# Shaping a minibinder for trafficking protein particle complex subunit 2

The starting design was an 89-residue minibinder whose first half formed two strands and a long helix. It could not be placed reliably on its target, trafficking protein particle complex subunit 2 from sordariomyceta. All structures and binding effects described here were computed, not measured.

Target sequence: MSYYFAIVGTQDNPLFEYEFGTSKQGGDGQSRFTEQVRHLNQFILHSSLDIAEEVQWSSGQMYLKCIDKFFNNYISCFVTGGNVKFLLLHQPTTPTSTATSRSSTAIGANPTSPATEEAIKMFFTEVYDNWVKAIMNPFYKANMEVRSPIFRARVAAAGRKYL

Starting design: MRILIAFGDEDEASARALRFARSPRSERRLMRMLREFVDKVVADDPDGVTIYIDDEDFARRLASSLDGLSVEVRRAADGFYAVRFRRAD

Computed backbone of the complex, before any changes:
């Protein structure tokens, strides 16, 4: 399972981006995206913002779950009270079209399973807690990029812990 | 506005259509994003890419916005227009 995580500000501007792979089931924590796929991932992730806004207005929760699917890419979303969107694109590393790879119950193997949904929710929740700490400094202004190496390390650790 | 992407031939059974806002700002950004995406994909894939768009004016503008590619526009089902991009001969 390869992951592309982004935090998008209220003007659709990227505040943070991080690419990684699963650390479960013998994964080494490295993404396996090709260059063509990276262009598609950026396009897909930003295209889901309109969908996230529609789902957000019908939901009373910050975690919106999987809001979109495009080919073998699944987009899960978490929206803060300040309308900052956390987006996680997750892609199976086995792109051959067999249904058996999607019928697995392992975390990260089936992005719509209850186990996978809970893992992604825990990831978003931990990242959100660290996000709040990262923006609580007096020099942070709304819609600024988050360039903190500590925050990046915390996102990486959350990814290893839950995904 | 709804968009579908198919690599190579139009025959791919794909995920749900991507949806975009109909504001002038969103459409300009989408046009730029599609042009860049098409250029990159066609450079990597000789079979090209087809963009399905449910707005004729937008589809025709996209088709005319790229230089140096072979472009075909046709009417498709359900109100979509298919814009097929391939390398020029």
């Amino acid at each position: 399972m390869s992951y592309y995580f982004a935090i998008v500000g209220t003007q659709d501007n990227p505040l943070f981006e991080y690419e990684f792979g699963t650390s479960k089931q013998g994964g080494d924590g490295q993404s396996r995206f090709t260059e063509q796929v990276r262009h598609l991932n950026q396009f897909i992730l930003h295209s889901s913002l309109d969908i996230a806004e529609e789902v957000q207005w019908s939901s009373g929760q910050m975690y919106l779950k999987c809001i979109d699917k495009f080919f073998n890419n699944y987009i899960s979303c978490f929206v803060t009270g300040g309308n900052v969107k956390f987006l996680l694109l997750h892609q199976p590393t086995t792109p051959t079209s067999t249904a058996t790879s999607r019928s697995s119950t392992a975390i990260g193997a089936n992005p719509t399973s209850p186990a996978t949904e809970e893992a992604i929710k825990m990831f978003f929740t931990e990242v959100y807690d660290n996000w709040v700490k990262a923006i609580m400094n007096p020099f942070y202004k709304a819609n600024m990029e988050v360039r903190s190496p500590i925050f990046r390390a915390r996102v990486a650790a959350a990814g290893r812990k839950y995904l | 506005m709804r968009i579908l992407i198919a690599f190579g031939d139009e025959d791919e059974a794909s995920a749900r259509a991507l949806r975009f806002a109909r504001s002038p700002r969103s459409e300009r950004r989408l046009m730029r994003m599609l042009r860049e995406f098409v250029d990159k994909v066609v450079a990597d894939d000789p079979d090209g890419v087809t963009i399905y768009i449910d707005d004729e004016d937008f589809a025709r503008r996209l088709a005319s916005s790229l230089d140096g590619l072979s472009v075909e526009v046709r009417r498709a089902a359900d109100g979509f227009y298919a814009v097929r991009f391939r390398r020029a001969d």

Each mutant was made from the current lead, initially the starting design, and compared with it. Mutations always refer to the binder.

## The binder's strands and first helix

With L18Y, R29G and L30H, the binder was predicted to bind more loosely. Glycine at 29 may have weakened the helix, but neither design had a dependable pose in which to check.

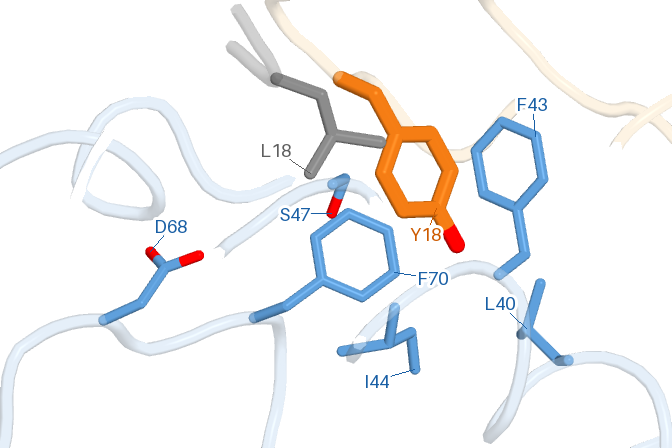
L18Y near target Phe43, Ile44 and Phe70, with the old side chain gray, the new one orange and target residues blue. Only one of the repeated predictions is pictured each time, with dashes for its possible hydrogen bonds; the text follows the consensus of the predictions, so the two can differ.

In the mutant carrying R16V on the second strand and V41F on the helix, predicted recognition was poorer than in the current lead. The added hydrophobic surface did not settle the binder onto the target.

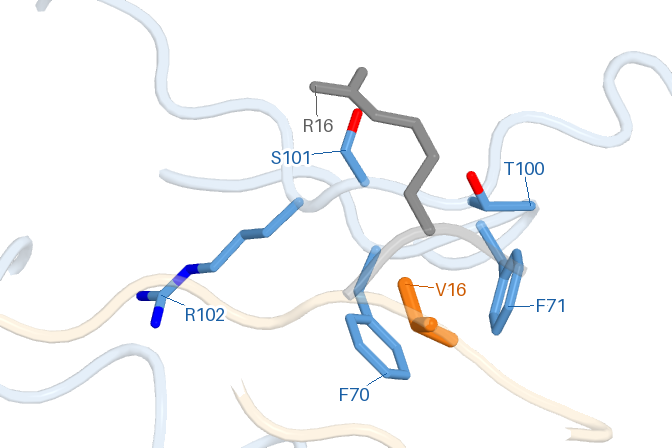
R16V near target Phe70 and Phe71, with the old binder laid onto the new pose.

R29Y and F37M made for a worse predicted binder. One helix position gained an aromatic ring and another lost one, with no reliable contacts to explain the result.

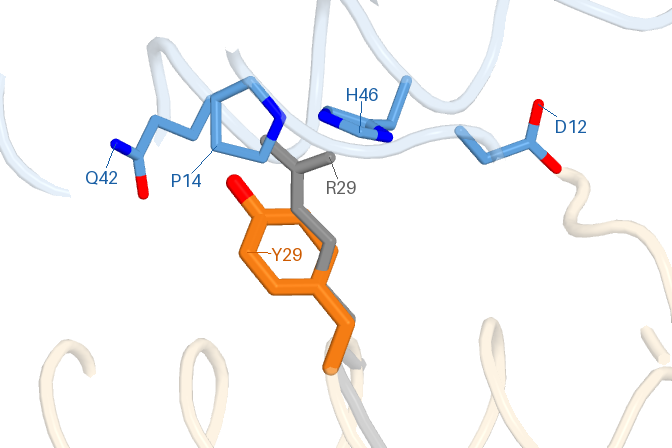
R29Y near target Asp12, Gln42 and His46, with the old binder laid onto the new pose.

For A15T, R19K and L34E, computed binding was lower. The pose remained uncertain, though a charge replacing helix Leu34 could have disturbed hydrophobic packing.

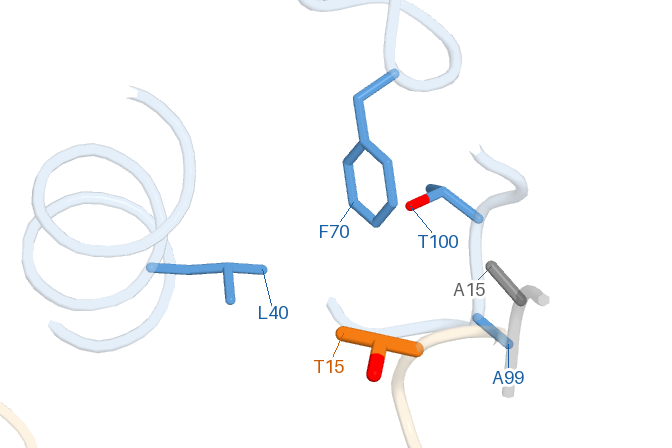
A15T near target Leu40 and Phe70, with the old binder laid onto the new pose.

With L18I and A21Y, the binder was expected to bind about like the current lead. These second-strand mutations left the placement unresolved and were not kept.

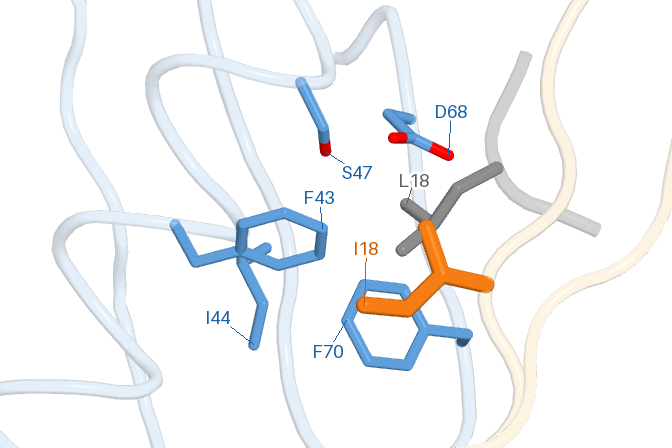
L18I near target Phe43, Ile44 and Phe70.

In the E12D, R29M and K40Q mutant, modelled recognition was poorer. A loop acid was shortened and the helix lost two positive charges, but no trustworthy pose showed which mattered.

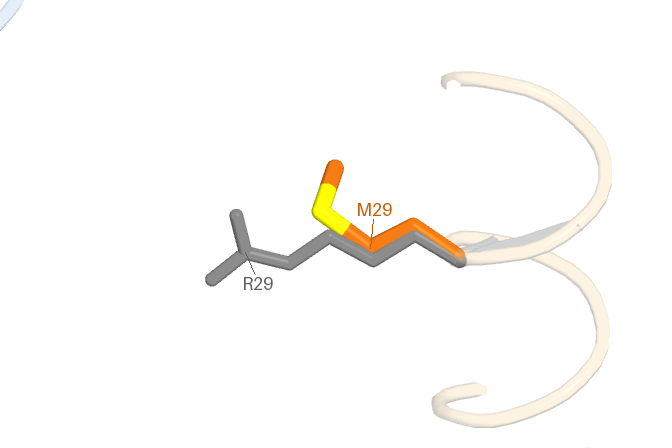
R29M, with the old binder laid onto the new pose and no target residue close enough to draw.

F7Y, A15Y and F37Y gave a worse predicted binder, again without a settled placement. Tyrosine's hydroxyl is costly to bury without a partner, which offered one possible reason.

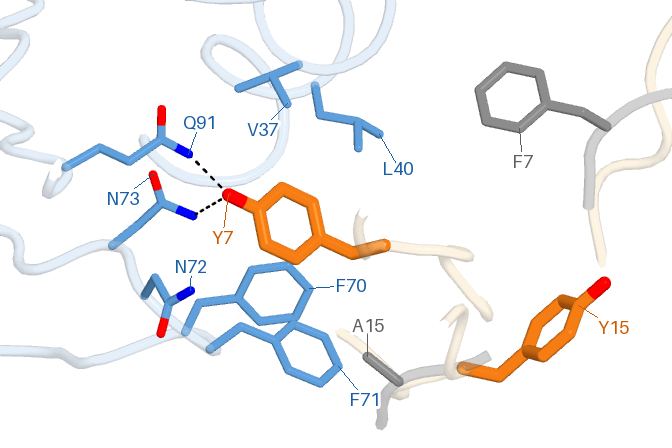
F7Y and A15Y near target Leu40, Phe70 and Phe71, with the old binder laid onto the new pose.

For A6M and R19E, predicted binding was lower. The first strand gained bulk and a charge on the second was reversed, but the cause stayed unclear.

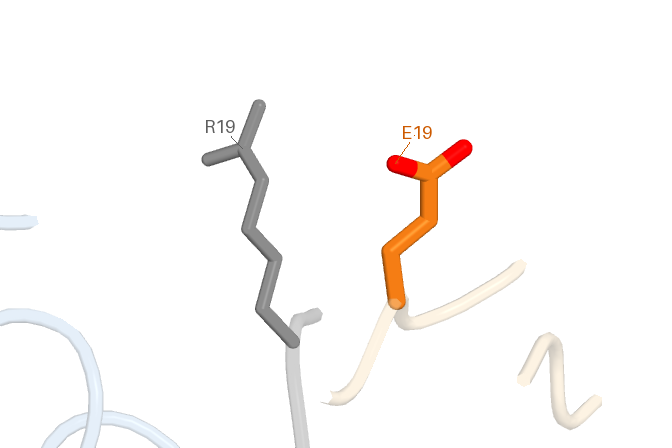
R19E, with no target residue close enough to draw.

With R16V, M33L and V41F, the binder was predicted to bind more tightly, and this mutant became the current lead. It now had a well-defined pose. Binder Val16 rested against target Phe70, Leu33 against target Phe43, His46 and Ser47, and Phe41 against target Gln36 and His39. R16V and V41F had fared worse without M33L, so leucine made the difference in this background. Being branched and less flexible than methionine, it probably seated the binder's helix more firmly against the target's.

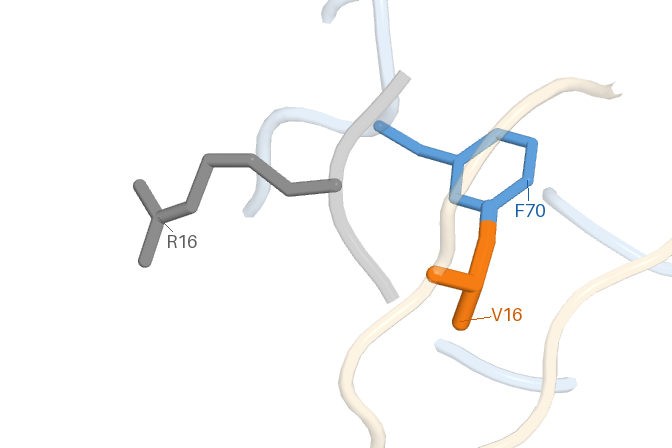
R16V beside target Phe70, with the old binder laid onto the new pose.

## Along the target helix from Gln36 to Ser47

In the F7R mutant, predicted recognition was far poorer than in the current lead. Phe7, on the binder's first strand, had lain against target Gln36, and with arginine the reliable pose disappeared. A flexible, charged side chain apparently could not replace the ring's packing.

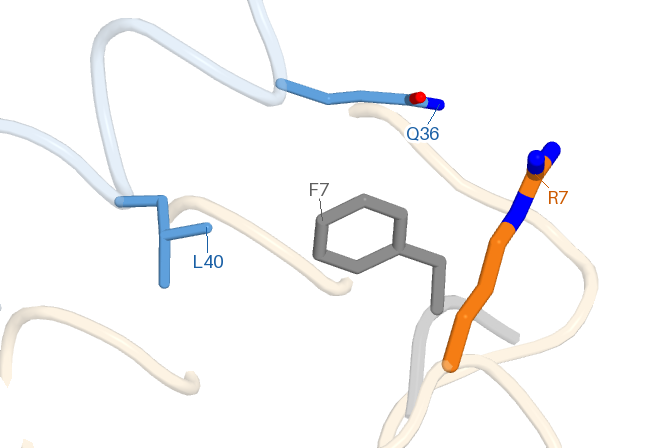
F7R near target Gln36 and Leu40.

S14D and F37I made for a far worse predicted binder, with no dependable placement. Binder Ser14, in a loop, had only grazed target Phe71, whereas binder Phe37 had covered target His39, Leu40 and Phe43. Losing that broad ring was the likelier cause, although the two mutations were not separated.

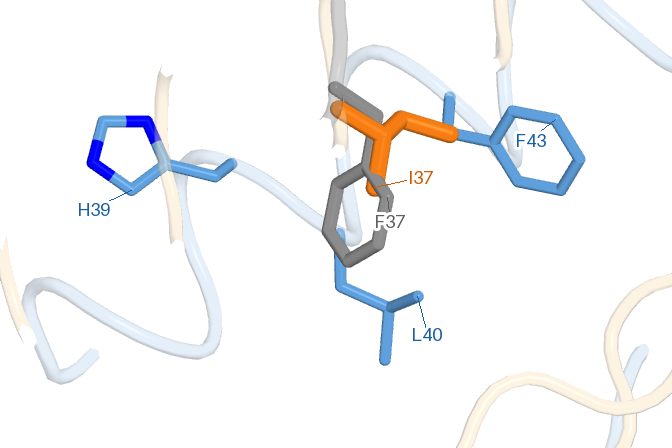
F37I near target His39, Leu40 and Phe43, with the mutant laid onto the earlier design's pose.

For S14V, L33W and F41L, computed binding was much lower and the pose became uncertain. Tryptophan may have been too large for Leu33's place against target Phe43, His46 and Ser47. Leucine at 41 may also have covered target Gln36 and His39 less well.

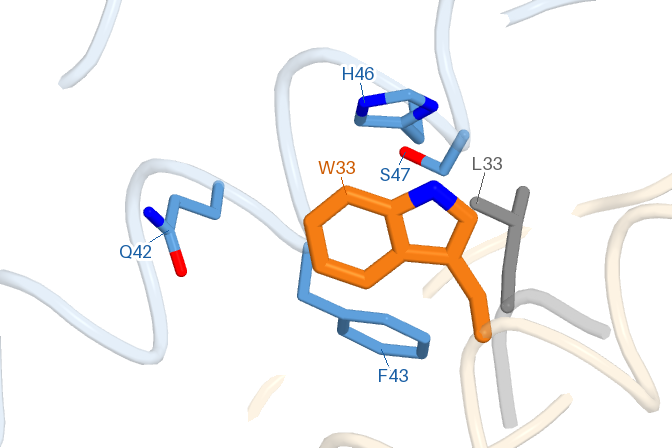
L33W near target Gln42, Phe43, His46 and Ser47.

With F7Y, F41L and D67P, the binder was expected to bind far more loosely, and it lost its defined placement. Both of these binder phenylalanines had touched target Gln36. Binder Asp67 had no lasting target contact, but proline could have altered its loop, so no single mutation could be blamed.

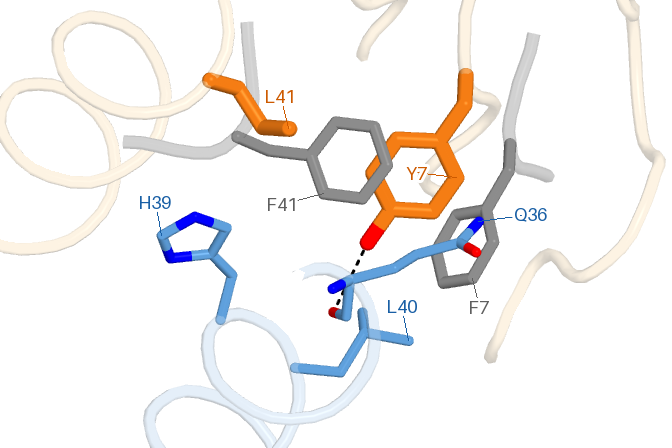
F7Y and F41L near target Gln36, His39 and Leu40.

## Around target Phe43 and Phe70

In the L18A and E36D mutant, predicted recognition improved, and both mutations were carried forward. Binder Leu18 had leaned on target Phe43, while the smaller alanine met target Phe70, suggesting that the second strand had settled differently. Binder position 36 made no consistent contact before or after, though an indirect contribution remained possible.

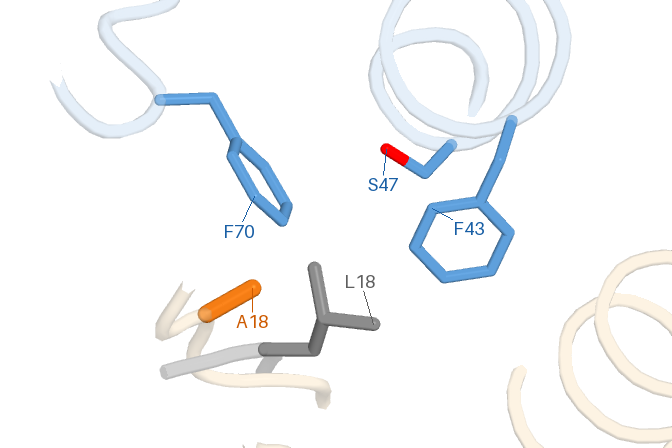
L18A near target Phe43, Ser47 and Phe70.

F20E made for a better predicted binder and joined the current lead. Binder Phe20 had pressed against target Phe43 and Ser47, whereas glutamate only brushed target Asp50. These contacts did not explain the gain, since packing was lost and two acids would tend to repel. Removing a bulky ring may have let neighboring side chains fit better.

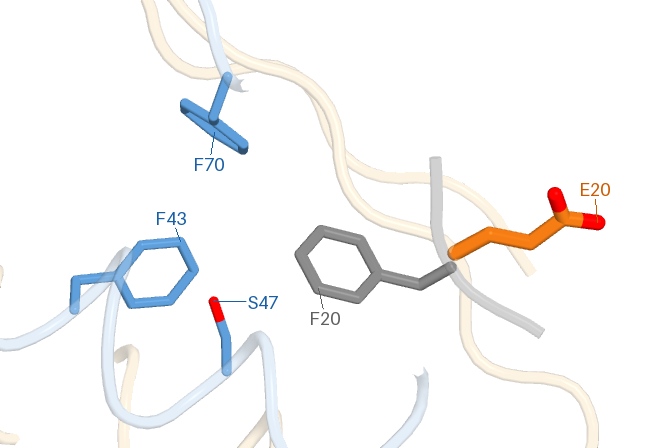
F20E near target Phe43, Ser47 and Phe70.

For R25L, F37W and F41I, modelled binding was much lower, and no reliable pose remained. Binder Arg25 had formed salt bridges with target Asp12 and Glu53, which leucine could not make. Tryptophan may also have crowded target His39, Leu40 and Phe43, while isoleucine removed the ring beside target Gln36. Any of these could have contributed.

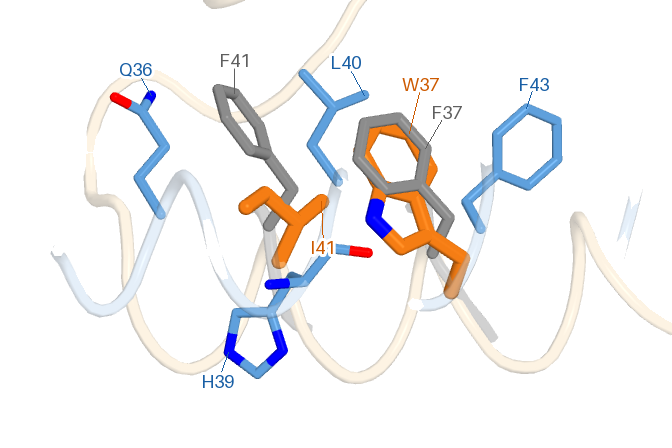
F37W and F41I near target Gln36, His39, Leu40 and Phe43.

With L34Y, the binder was predicted to bind far more loosely. Tyrosine still touched target Phe43, as leucine had, but binder Leu30, one helical turn away, lost its contact with that ring. The larger, more polar side chain probably disrupted the close fit that the leucines shared.

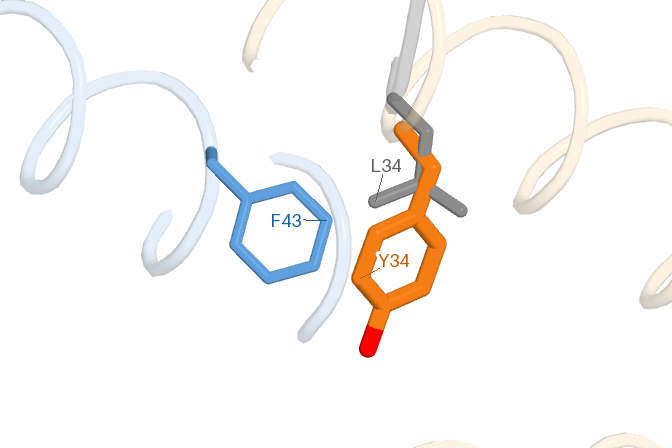
L34Y beside target Phe43.

In the I5V and E12P mutant, predicted recognition improved over the current lead, and both mutations were kept. Binder Ile5 had rested on target Phe43, while valine only skimmed target Leu40 and Phe43. Elsewhere, binder Phe7 gained packing against target Gln36 and Leu40, and binder Val16 reached target Leu40, although binder Ala17 left target Phe70. Binder position 12 had no steady contact in either form. The smaller valine, a loop stiffened by proline, or both may have let the strands shift.

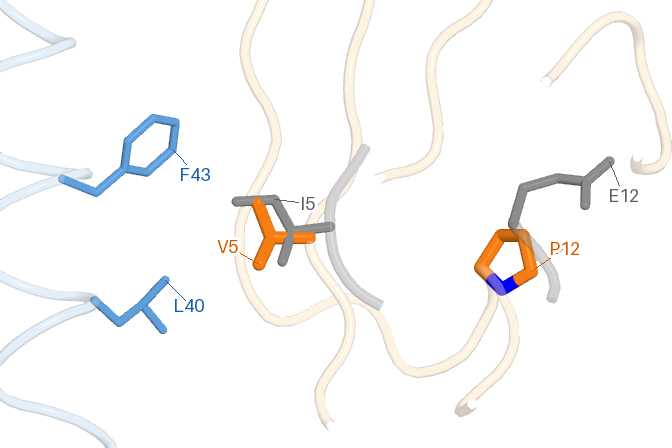
I5V and E12P, with target Leu40 and Phe43.

## The whole interface

That mutant was the best design overall, with a confidently modelled interface and far better predicted binding than the start. It carried I5V, E12P, R16V, L18A, F20E, M33L, E36D and V41F.

Final design: MRILVAFGDEDPASAVAAREARSPRSERRLMRLLRDFVDKFVADDPDGVTIYIDDEDFARRLASSLDGLSVEVRRAADGFYAVRFRRAD

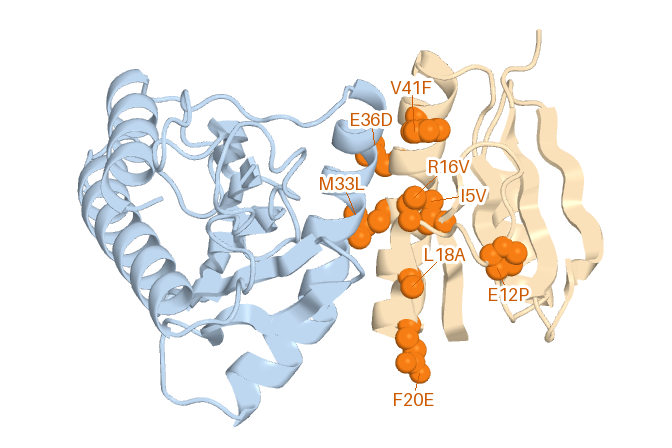
The final complex, with the target pale blue, the binder pale orange and side chains that differ from the start as orange spheres.

The predictions favored a closely fitted hydrophobic face around target Phe43, supplied by binder Ile3, Leu30, Leu33, Leu34 and Phe37. Leucine was preferred over methionine at 33 and over tyrosine at 34. Phenylalanines at binder positions 7, 37 and 41 covered the stretch containing target Gln36, His39 and Leu40, although only position 7 was tested alone. On the binder's second strand, small side chains at Val16, Ala17 and Ala18 met target Leu40, Ile44 and Phe70, respectively.

Polar contacts bordered this face in the model. Binder Arg19 paired with target Asp68 and hydrogen-bonded to target Ser47 and the Ile44 backbone. Binder Arg25, Arg29 and Arg32 engaged the acidic patch of target Asp12, Asp50 and Glu53. Binder Ser26, Asp44 and Asp45 hydrogen-bonded to target Asp50, His39 and Gln36, respectively. None of these contacts was tested in isolation.

Overall, the predictions favored keeping the helix leucines, the three phenylalanines and the arginines facing target acids, with less bulk at strand positions 5, 18 and 20. They disfavored arginine at 7 and tyrosine at 34 and, less certainly because other mutations came along, tryptophan at 33 or 37 and smaller aliphatic side chains at 37 or 41.